Researcher: The target is a gamma-crystallin M2-like protein: MGKIIFYEGKNFSGHHFECSNDCADLMCHFSHCNSIRVESGCFMIYENSNYTGNQYYLRRGEYPDFHHWMGVSDSVSSCRLIPKVSYCF

The starting design is an 89-residue minibinder: MKLKKKDLKIVEEGLPPNVILLDYDGKTFILLQKVNGGVYLRLEVNGKIIFPKKFIVKEKEFEKLLKMSKDELIEIFRKAGVEIEDDEE

Computed backbone of the complex, before any changes:
Amino acid sequence: MGKIIFYEGKNFSGHHFECSNDCADLMCHFSHCNSIRVESGCFMIYENSNYTGNQYYLRRGEYPDFHHWMGVSDSVSSCRLIPKVSYCF
Amino acid sequence: MKLKKKDLKIVEEGLPPNVILLDYDGKTFILLQKVNGGVYLRLEVNGKIIFPKKFIVKEKEFEKLLKMSKDELIEIFRKAGVEIEDDEE
Repeated sequence: MGKIIFYEGKNFSGHHFECSNDCADLMCHFSHCNSIRVESGCFMIYENSNYTGNQYYLRRGEYPDFHHWMGVSDSVSSCRLIPKVSYCF
Repeated sequence: MKLKKKDLKIVEEGLPPNVILLDYDGKTFILLQKVNGGVYLRLEVNGKIIFPKKFIVKEKEFEKLLKMSKDELIEIFRKAGVEIEDDEE
């Protein structure tokens, strides 16, 4: 399992939601995502629900605003855990 | 920051199809990712994201990058502003 934390505010501020696996609909947990921590595993995040729209590969690390994952907006609506490989943990 | 060419290794498995990753020392990585609008490059150091260049080539060119040797990829990285030293003996 992985660990990704979505923050509504920049610089890891505001409301947050933690996910450990695939999530097809993050919109029921937050409306805007302006920073992310990936604490374990690697994730693909998606602009739209159900793994659609622009997608961004995130390795373990800190992303203090959406420019850090090359996003164009604060829309993050689904995520997928990338299969376990040694360099993700 | 200057990277030594001999220490860069292409990661061969566990990656999404739109990602190329080079491992330098287990803490420093160069990532290329196809996104809408182009291919972007980021340098990652100890979980911190360095963005030396966005949209370094057009989106359609990503398939060519997948076929490149390490030497060819390094020239792409150098054009984008990543400092990579040739091997010294």

Where do they meet?

Modeller: The binder's strands and loops cover target strand residues Y56, Y57, E62 and Y63, along with helical H68 and loop residues R59, M70 and Y87. Every structure, gain, loss and tie described here is computed, not measured.

Researcher: The start is our first baseline. Binder P52, in strand 4, has no stable target contact. Characterise the effect of P52I.

Modeller: Neutral: predicted binding is about the same, so the baseline stays. Binder I52 and R42 gain contact with target M70, but K54 loses it and other contacts lapse, perhaps cancelling the gain.

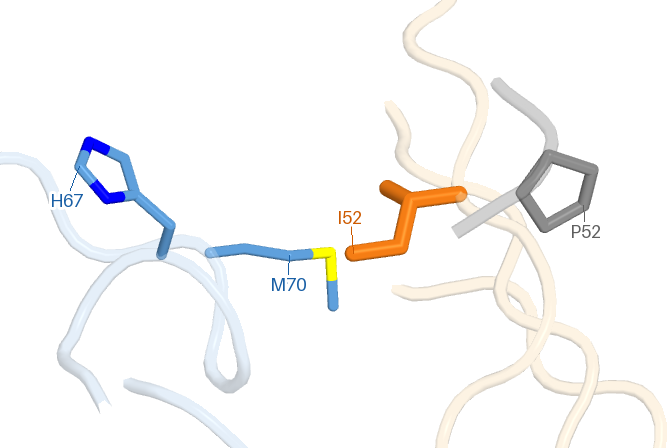
P52I near target H67 and M70, with the old side chain gray, the new one orange and target residues blue. Dashes in these pictures mark polar contacts in a single prediction; the description keeps to bonds found in a majority of the models.

Researcher: Binder V19 touches target Y57, and R42 hydrogen-bonds to that tyrosine's backbone. Will V19W+R42L let the binder engage more strongly?

Modeller: No, far less strongly in the prediction, with no reliable placement. Tryptophan may crowd the site and leucine cannot supply that bond, but their effects are not separated.

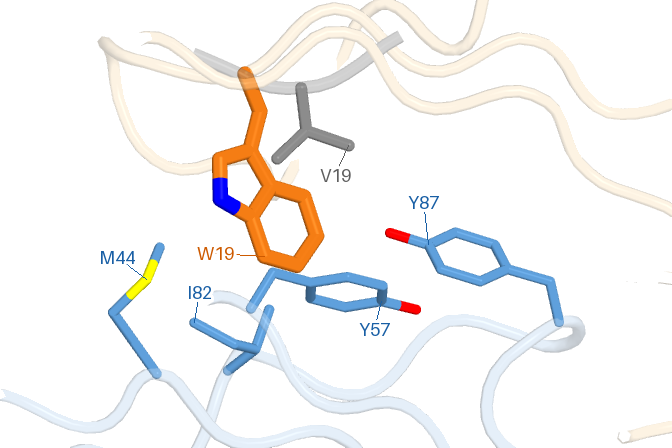
V19W with target M44, Y57, I82 and Y87.

Researcher: Binder F29 touches target R59, Q33 meets target Y56 and Y57, and Y40 meets target M70. Can F29L+Q33D+Y40D be regarded as beneficial?

Modeller: No, it is predicted to be highly detrimental, and the complex is uncertain. Shorter side chains, two of them charged, probably suit these packing positions poorly.

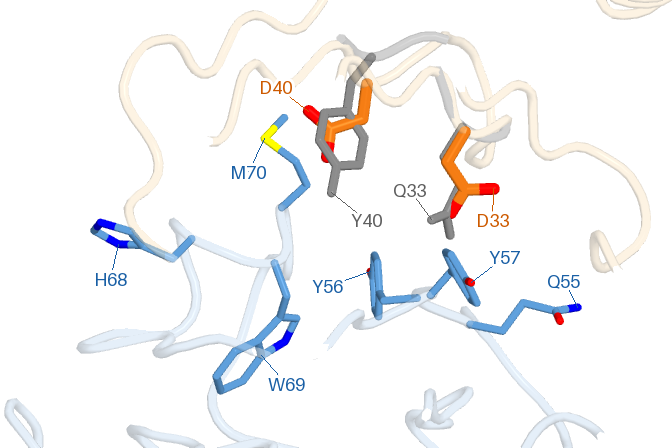
Q33D and Y40D laid onto the earlier pose, near target Y56, Y57 and M70.

Researcher: Binder L21, in strand 1, lies against target R59 and Y87. Is the L21E variant predicted to be the better binder?

Modeller: No, predicted worse, with no dependable pose. Glutamate could pair with arginine, but in these surroundings that may not repay the lost hydrophobic contact.

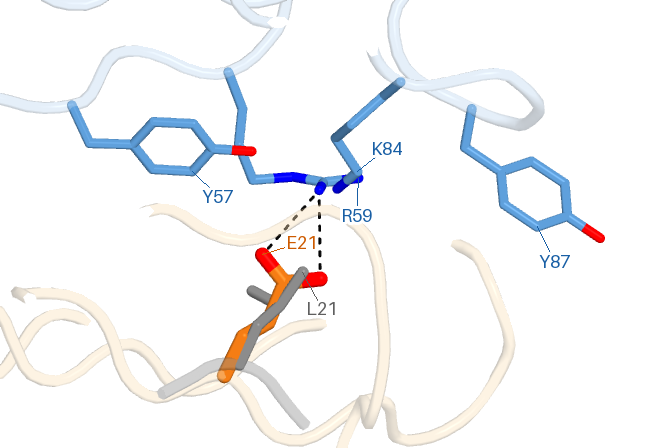
L21E with target Y57, R59 and Y87.

Researcher: Besides L21's contacts, binder L31 touches target Y57, and I49 touches target Y63 and H68. Is L21E+L31I+I49V expected to enhance or reduce affinity?

Modeller: Expected to enhance it, and this becomes the baseline. E21 hydrogen-bonds to target Y57 and forms a salt bridge with R59, which binder E44 gives up. I31 touches both target residues, while V49 keeps its predecessor's partners. Since L21E alone fares worse, one or both companion replacements may help accommodate the glutamate.

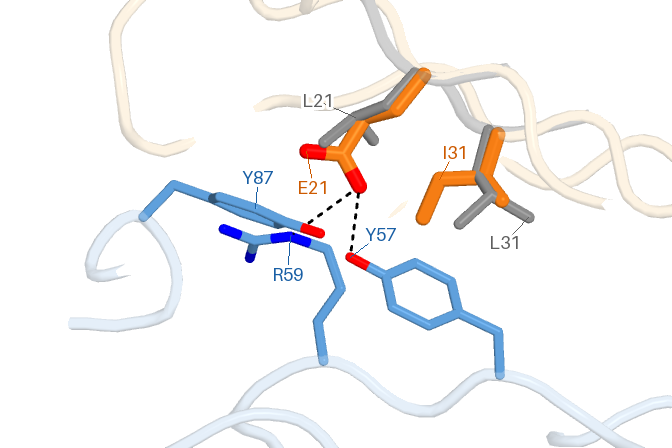
L21E and L31I with target Y57, R59 and Y87.

Researcher: Binder loop residue G47 bonds backbone to backbone with target E62, and V49 rests on target Y63 and H68. Characterise G47R+V49F.

Modeller: Very unfavourable: predicted binding suffers, and no clear pose emerges. The loop may need glycine's flexibility, or phenylalanine may be too large.

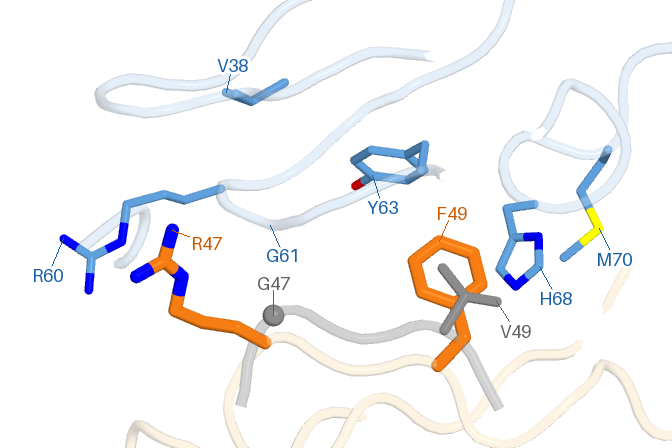
G47R+V49F with target R60, G61, Y63 and H68.

Researcher: Binder L15, in a loop, only grazes target Y57 and Y87. Will L15Y strengthen engagement?

Modeller: No, it is predicted to weaken it. The tyrosine merely brushes target I82, K84 and Y87, apparently adding bulk without firm packing.

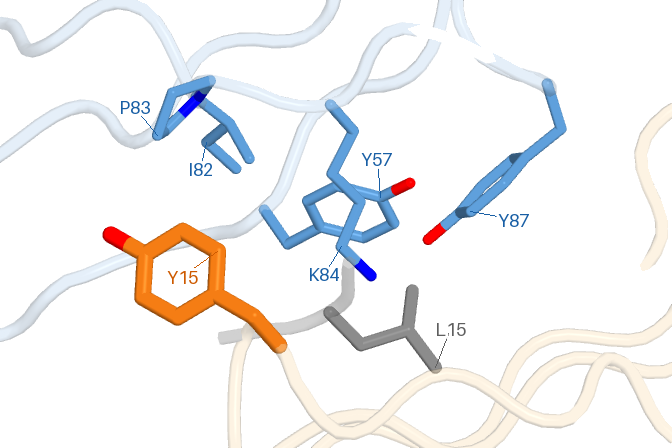
L15Y with target Y57, I82, K84 and Y87.

Researcher: Binder E21 bonds to target Y57 and R59, and F29 leans on that arginine. Can E21Q+F29L be considered beneficial?

Modeller: No, it is computed to be severely detrimental, leaving the pose in doubt. Removing both the charge and the aromatic ring probably loosens the hold on R59.

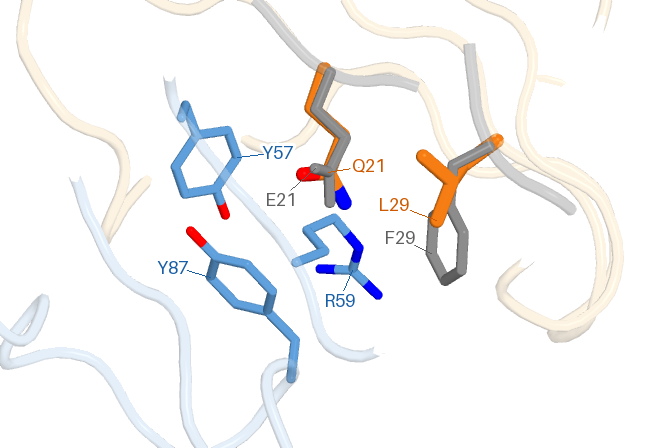
E21Q+F29L with target Y57, R59 and Y87.

Researcher: Binder N18 skims target M44 and Q55, V49 meets target Y63 and H68, and K54 grazes target M70. Is N18A+V49N+K54L predicted to bind better?

Modeller: No, predicted far worse, without a trustworthy placement. Polar asparagine may fit poorly against those rings, though this step does not isolate it.

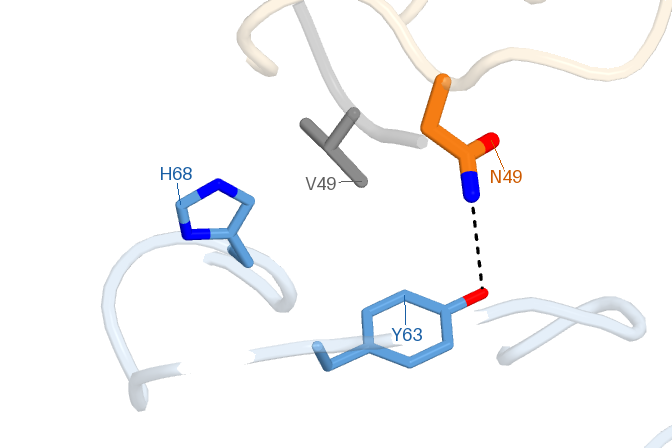
V49N with target Y63 and H68.

Researcher: Binder G14 lightly touches target I82, V85 and Y87. Binder Q33 lies against target Y56 and Y57, bonding to the latter's backbone. Should G14T+Q33K enhance or reduce affinity?

Modeller: It is expected to reduce it sharply, and the contacts are unresolved. Lysine cannot reproduce an amide's hydrogen bonding, and threonine may strain the loop.

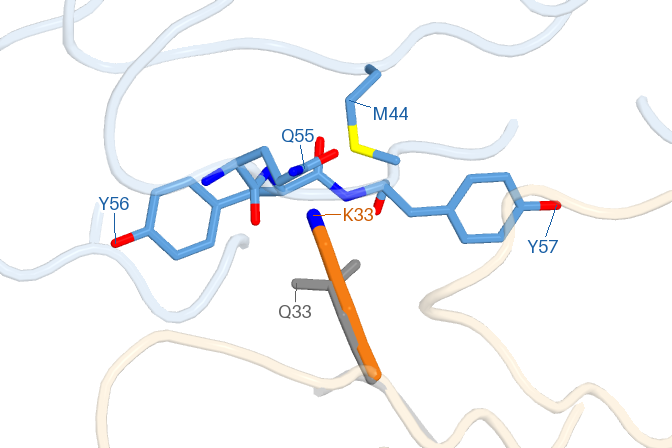
Q33K laid onto the earlier pose, near target Q55, Y56 and Y57.

Researcher: Binder F29, in strand 2, rests against target R59. Characterise F29Q.

Modeller: Unfavourable: predicted binding suffers, although glutamine keeps the contact and adds a hydrogen bond to R59. An aromatic face probably serves this arginine better, perhaps through a cation–π interaction.

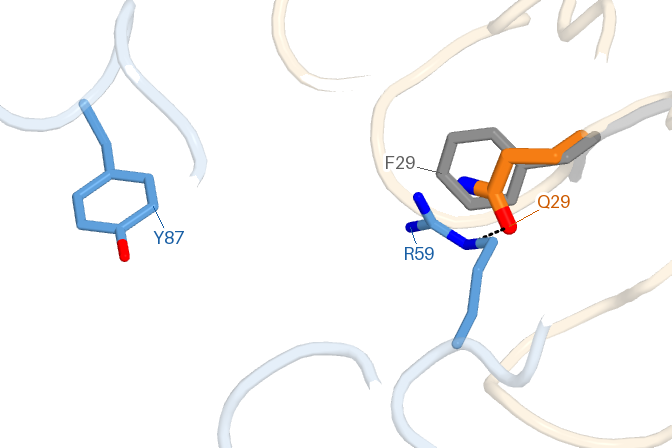
F29Q with target R59 and Y87.

Researcher: In the current baseline, binder P52 touches target M70. Will P52I let this design engage more strongly?

Modeller: Yes, more strongly by prediction, and it joins the baseline. I52 also touches M70, a plausible hydrophobic match. The earlier tie suggests that the benefit depends on the replacements adopted since, though the contacts do not show how.

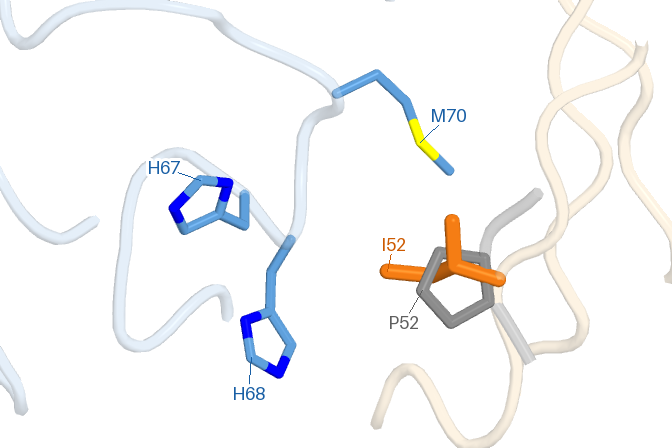
P52I with target H67, H68 and M70.

Researcher: Binder E21 bonds to target Y57 and R59, while K53 has no lasting contact. Is E21K+K53A beneficial?

Modeller: No, it is predicted to be strongly detrimental, with no settled pose. Putting a positive charge beside R59 is the likely cause.

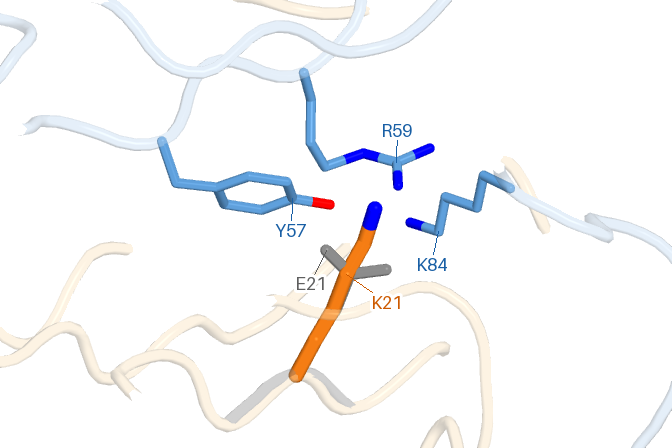
E21K laid onto the earlier pose, near target Y57, R59 and K84.

Researcher: Binder Y40, in strand 3, contacts target M70. Is the Y40W variant predicted to be better?

Modeller: No, predicted comparable, so Y40 stays. Tryptophan keeps the contact, binder Q33 also reaches M70, and binder L15 meets target K84. Either aromatic side chain seems adequate.

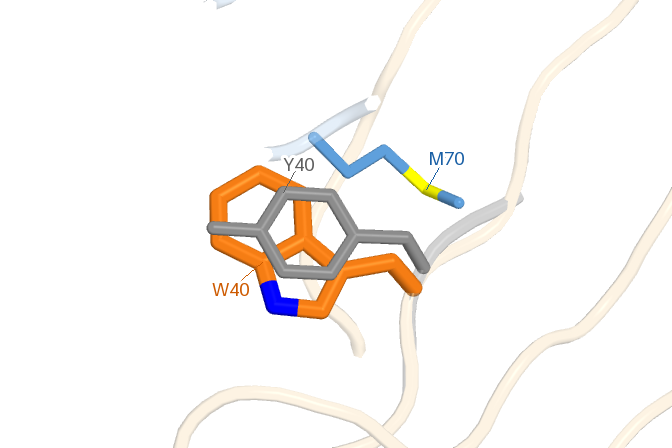
Y40W with target M70.

Researcher: Binder P16 nestles against target M44, Y57 and I82. E21 bonds to target Y57 and R59, and R42 meets target M70 and the Y57 backbone. Is P16Y+E21A+R42L expected to enhance or reduce affinity?

Modeller: Expected to reduce it greatly, with no credible placement. Lost polar bonds and a bulky ring in proline's place could each contribute.

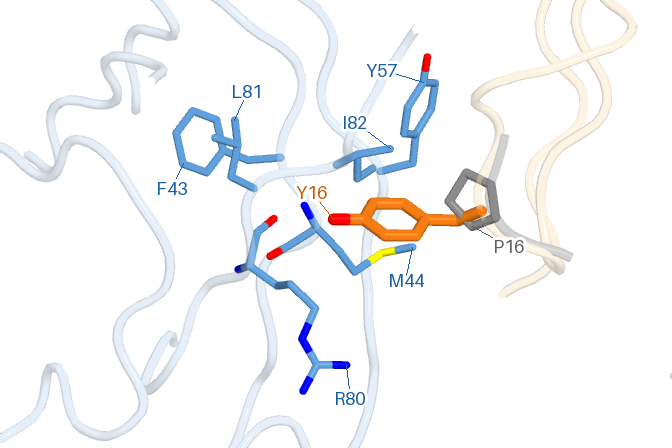
P16Y laid onto the earlier pose, near target M44, Y57 and I82.

Researcher: Binder F29 and E44 both touch target R59, and E44 hydrogen-bonds to target Y63. Characterise F29M+E44D.

Modeller: Unfavourable: modelled binding suffers greatly. Both new residues still touch R59, but the Y63 bond disappears. Aspartate may be too short, and losing the ring may add to the cost.

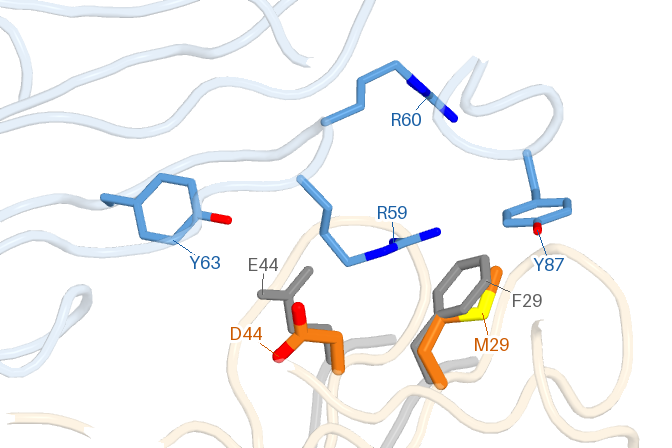
F29M+E44D with target R59, R60, Y63 and Y87.

Researcher: Binder V57, in a loop, and E89, at the chain's end, make no persistent target contact. Will V57A+E89Q strengthen engagement?

Modeller: Yes, it is predicted to, and both enter the baseline. Neither new residue has a stable contact either. Binder N36 gains packing against target N54, but the contacts do not really explain the improvement.

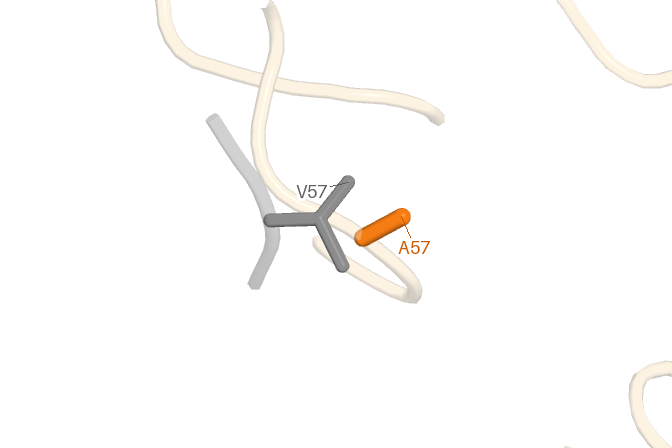
V57A, with no target residue close enough to be drawn.

Researcher: Binder Q33 hydrogen-bonds to the backbone of target Q55 and Y57 and touches Y56, Y57 and M70. Can Q33V be regarded as beneficial?

Modeller: No, it is predicted to be highly detrimental. Valine holds none of those contacts, and target M70 trades binder R42 for K54. Glutamine's reach and amide probably both matter.

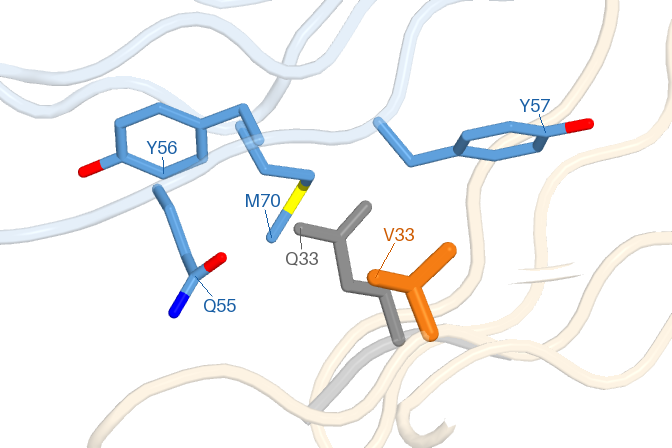
Q33V with target Q55, Y56, Y57 and M70.

Researcher: Which design is best overall?

Modeller: L21E+L31I+I49V+P52I+V57A+E89Q, predicted to be far better than the start, with a confidently modelled interface: MKLKKKDLKIVEEGLPPNVIELDYDGKTFIILQKVNGGVYLRLEVNGKVIFIKKFIAKEKEFEKLLKMSKDELIEIFRKAGVEIEDDEQ

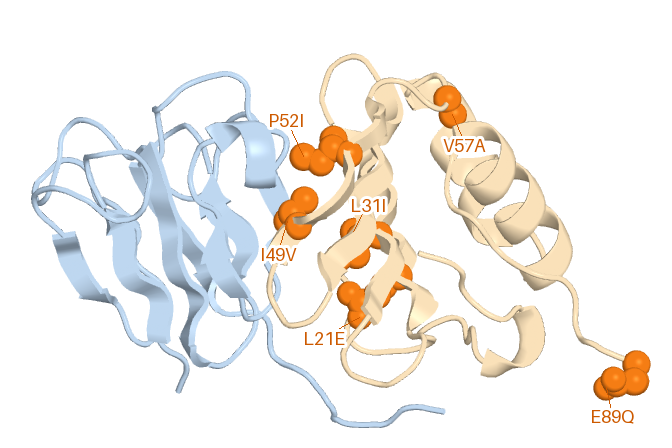
The final complex, with the target pale blue, the binder pale orange and side chains that differ from the start as orange spheres.

Researcher: What does this target want from a binder?

Modeller: The predictions favour hydrogen bonds to its strand backbone, surrounded by closely fitted packing. Glutamine at binder position 33 has the clearest support. Binder R42 and G47 also bond to the target backbone, though they are replaced only in combination.

Around target R59, they favour aromatic F29 and acidic E21 on the binder, the latter helping only in the company of I31 and V49. Binder E44 also touches that arginine and is long enough to bond to target Y63.

Compact hydrophobic binder residues supply the packing: P16, V19 and I31 on target Y57, V49 on target Y63 and H68, and I52, which ends up on H68. Target M70 accepts tyrosine or tryptophan at binder position 40.

The predictions argue against valine at binder position 33, glutamine at 29 and tyrosine at 15. Combined replacements also warn, less directly, against a positive charge at 21, bulky rings at 16, 19 or 49, and shorter side chains at 42 or 44.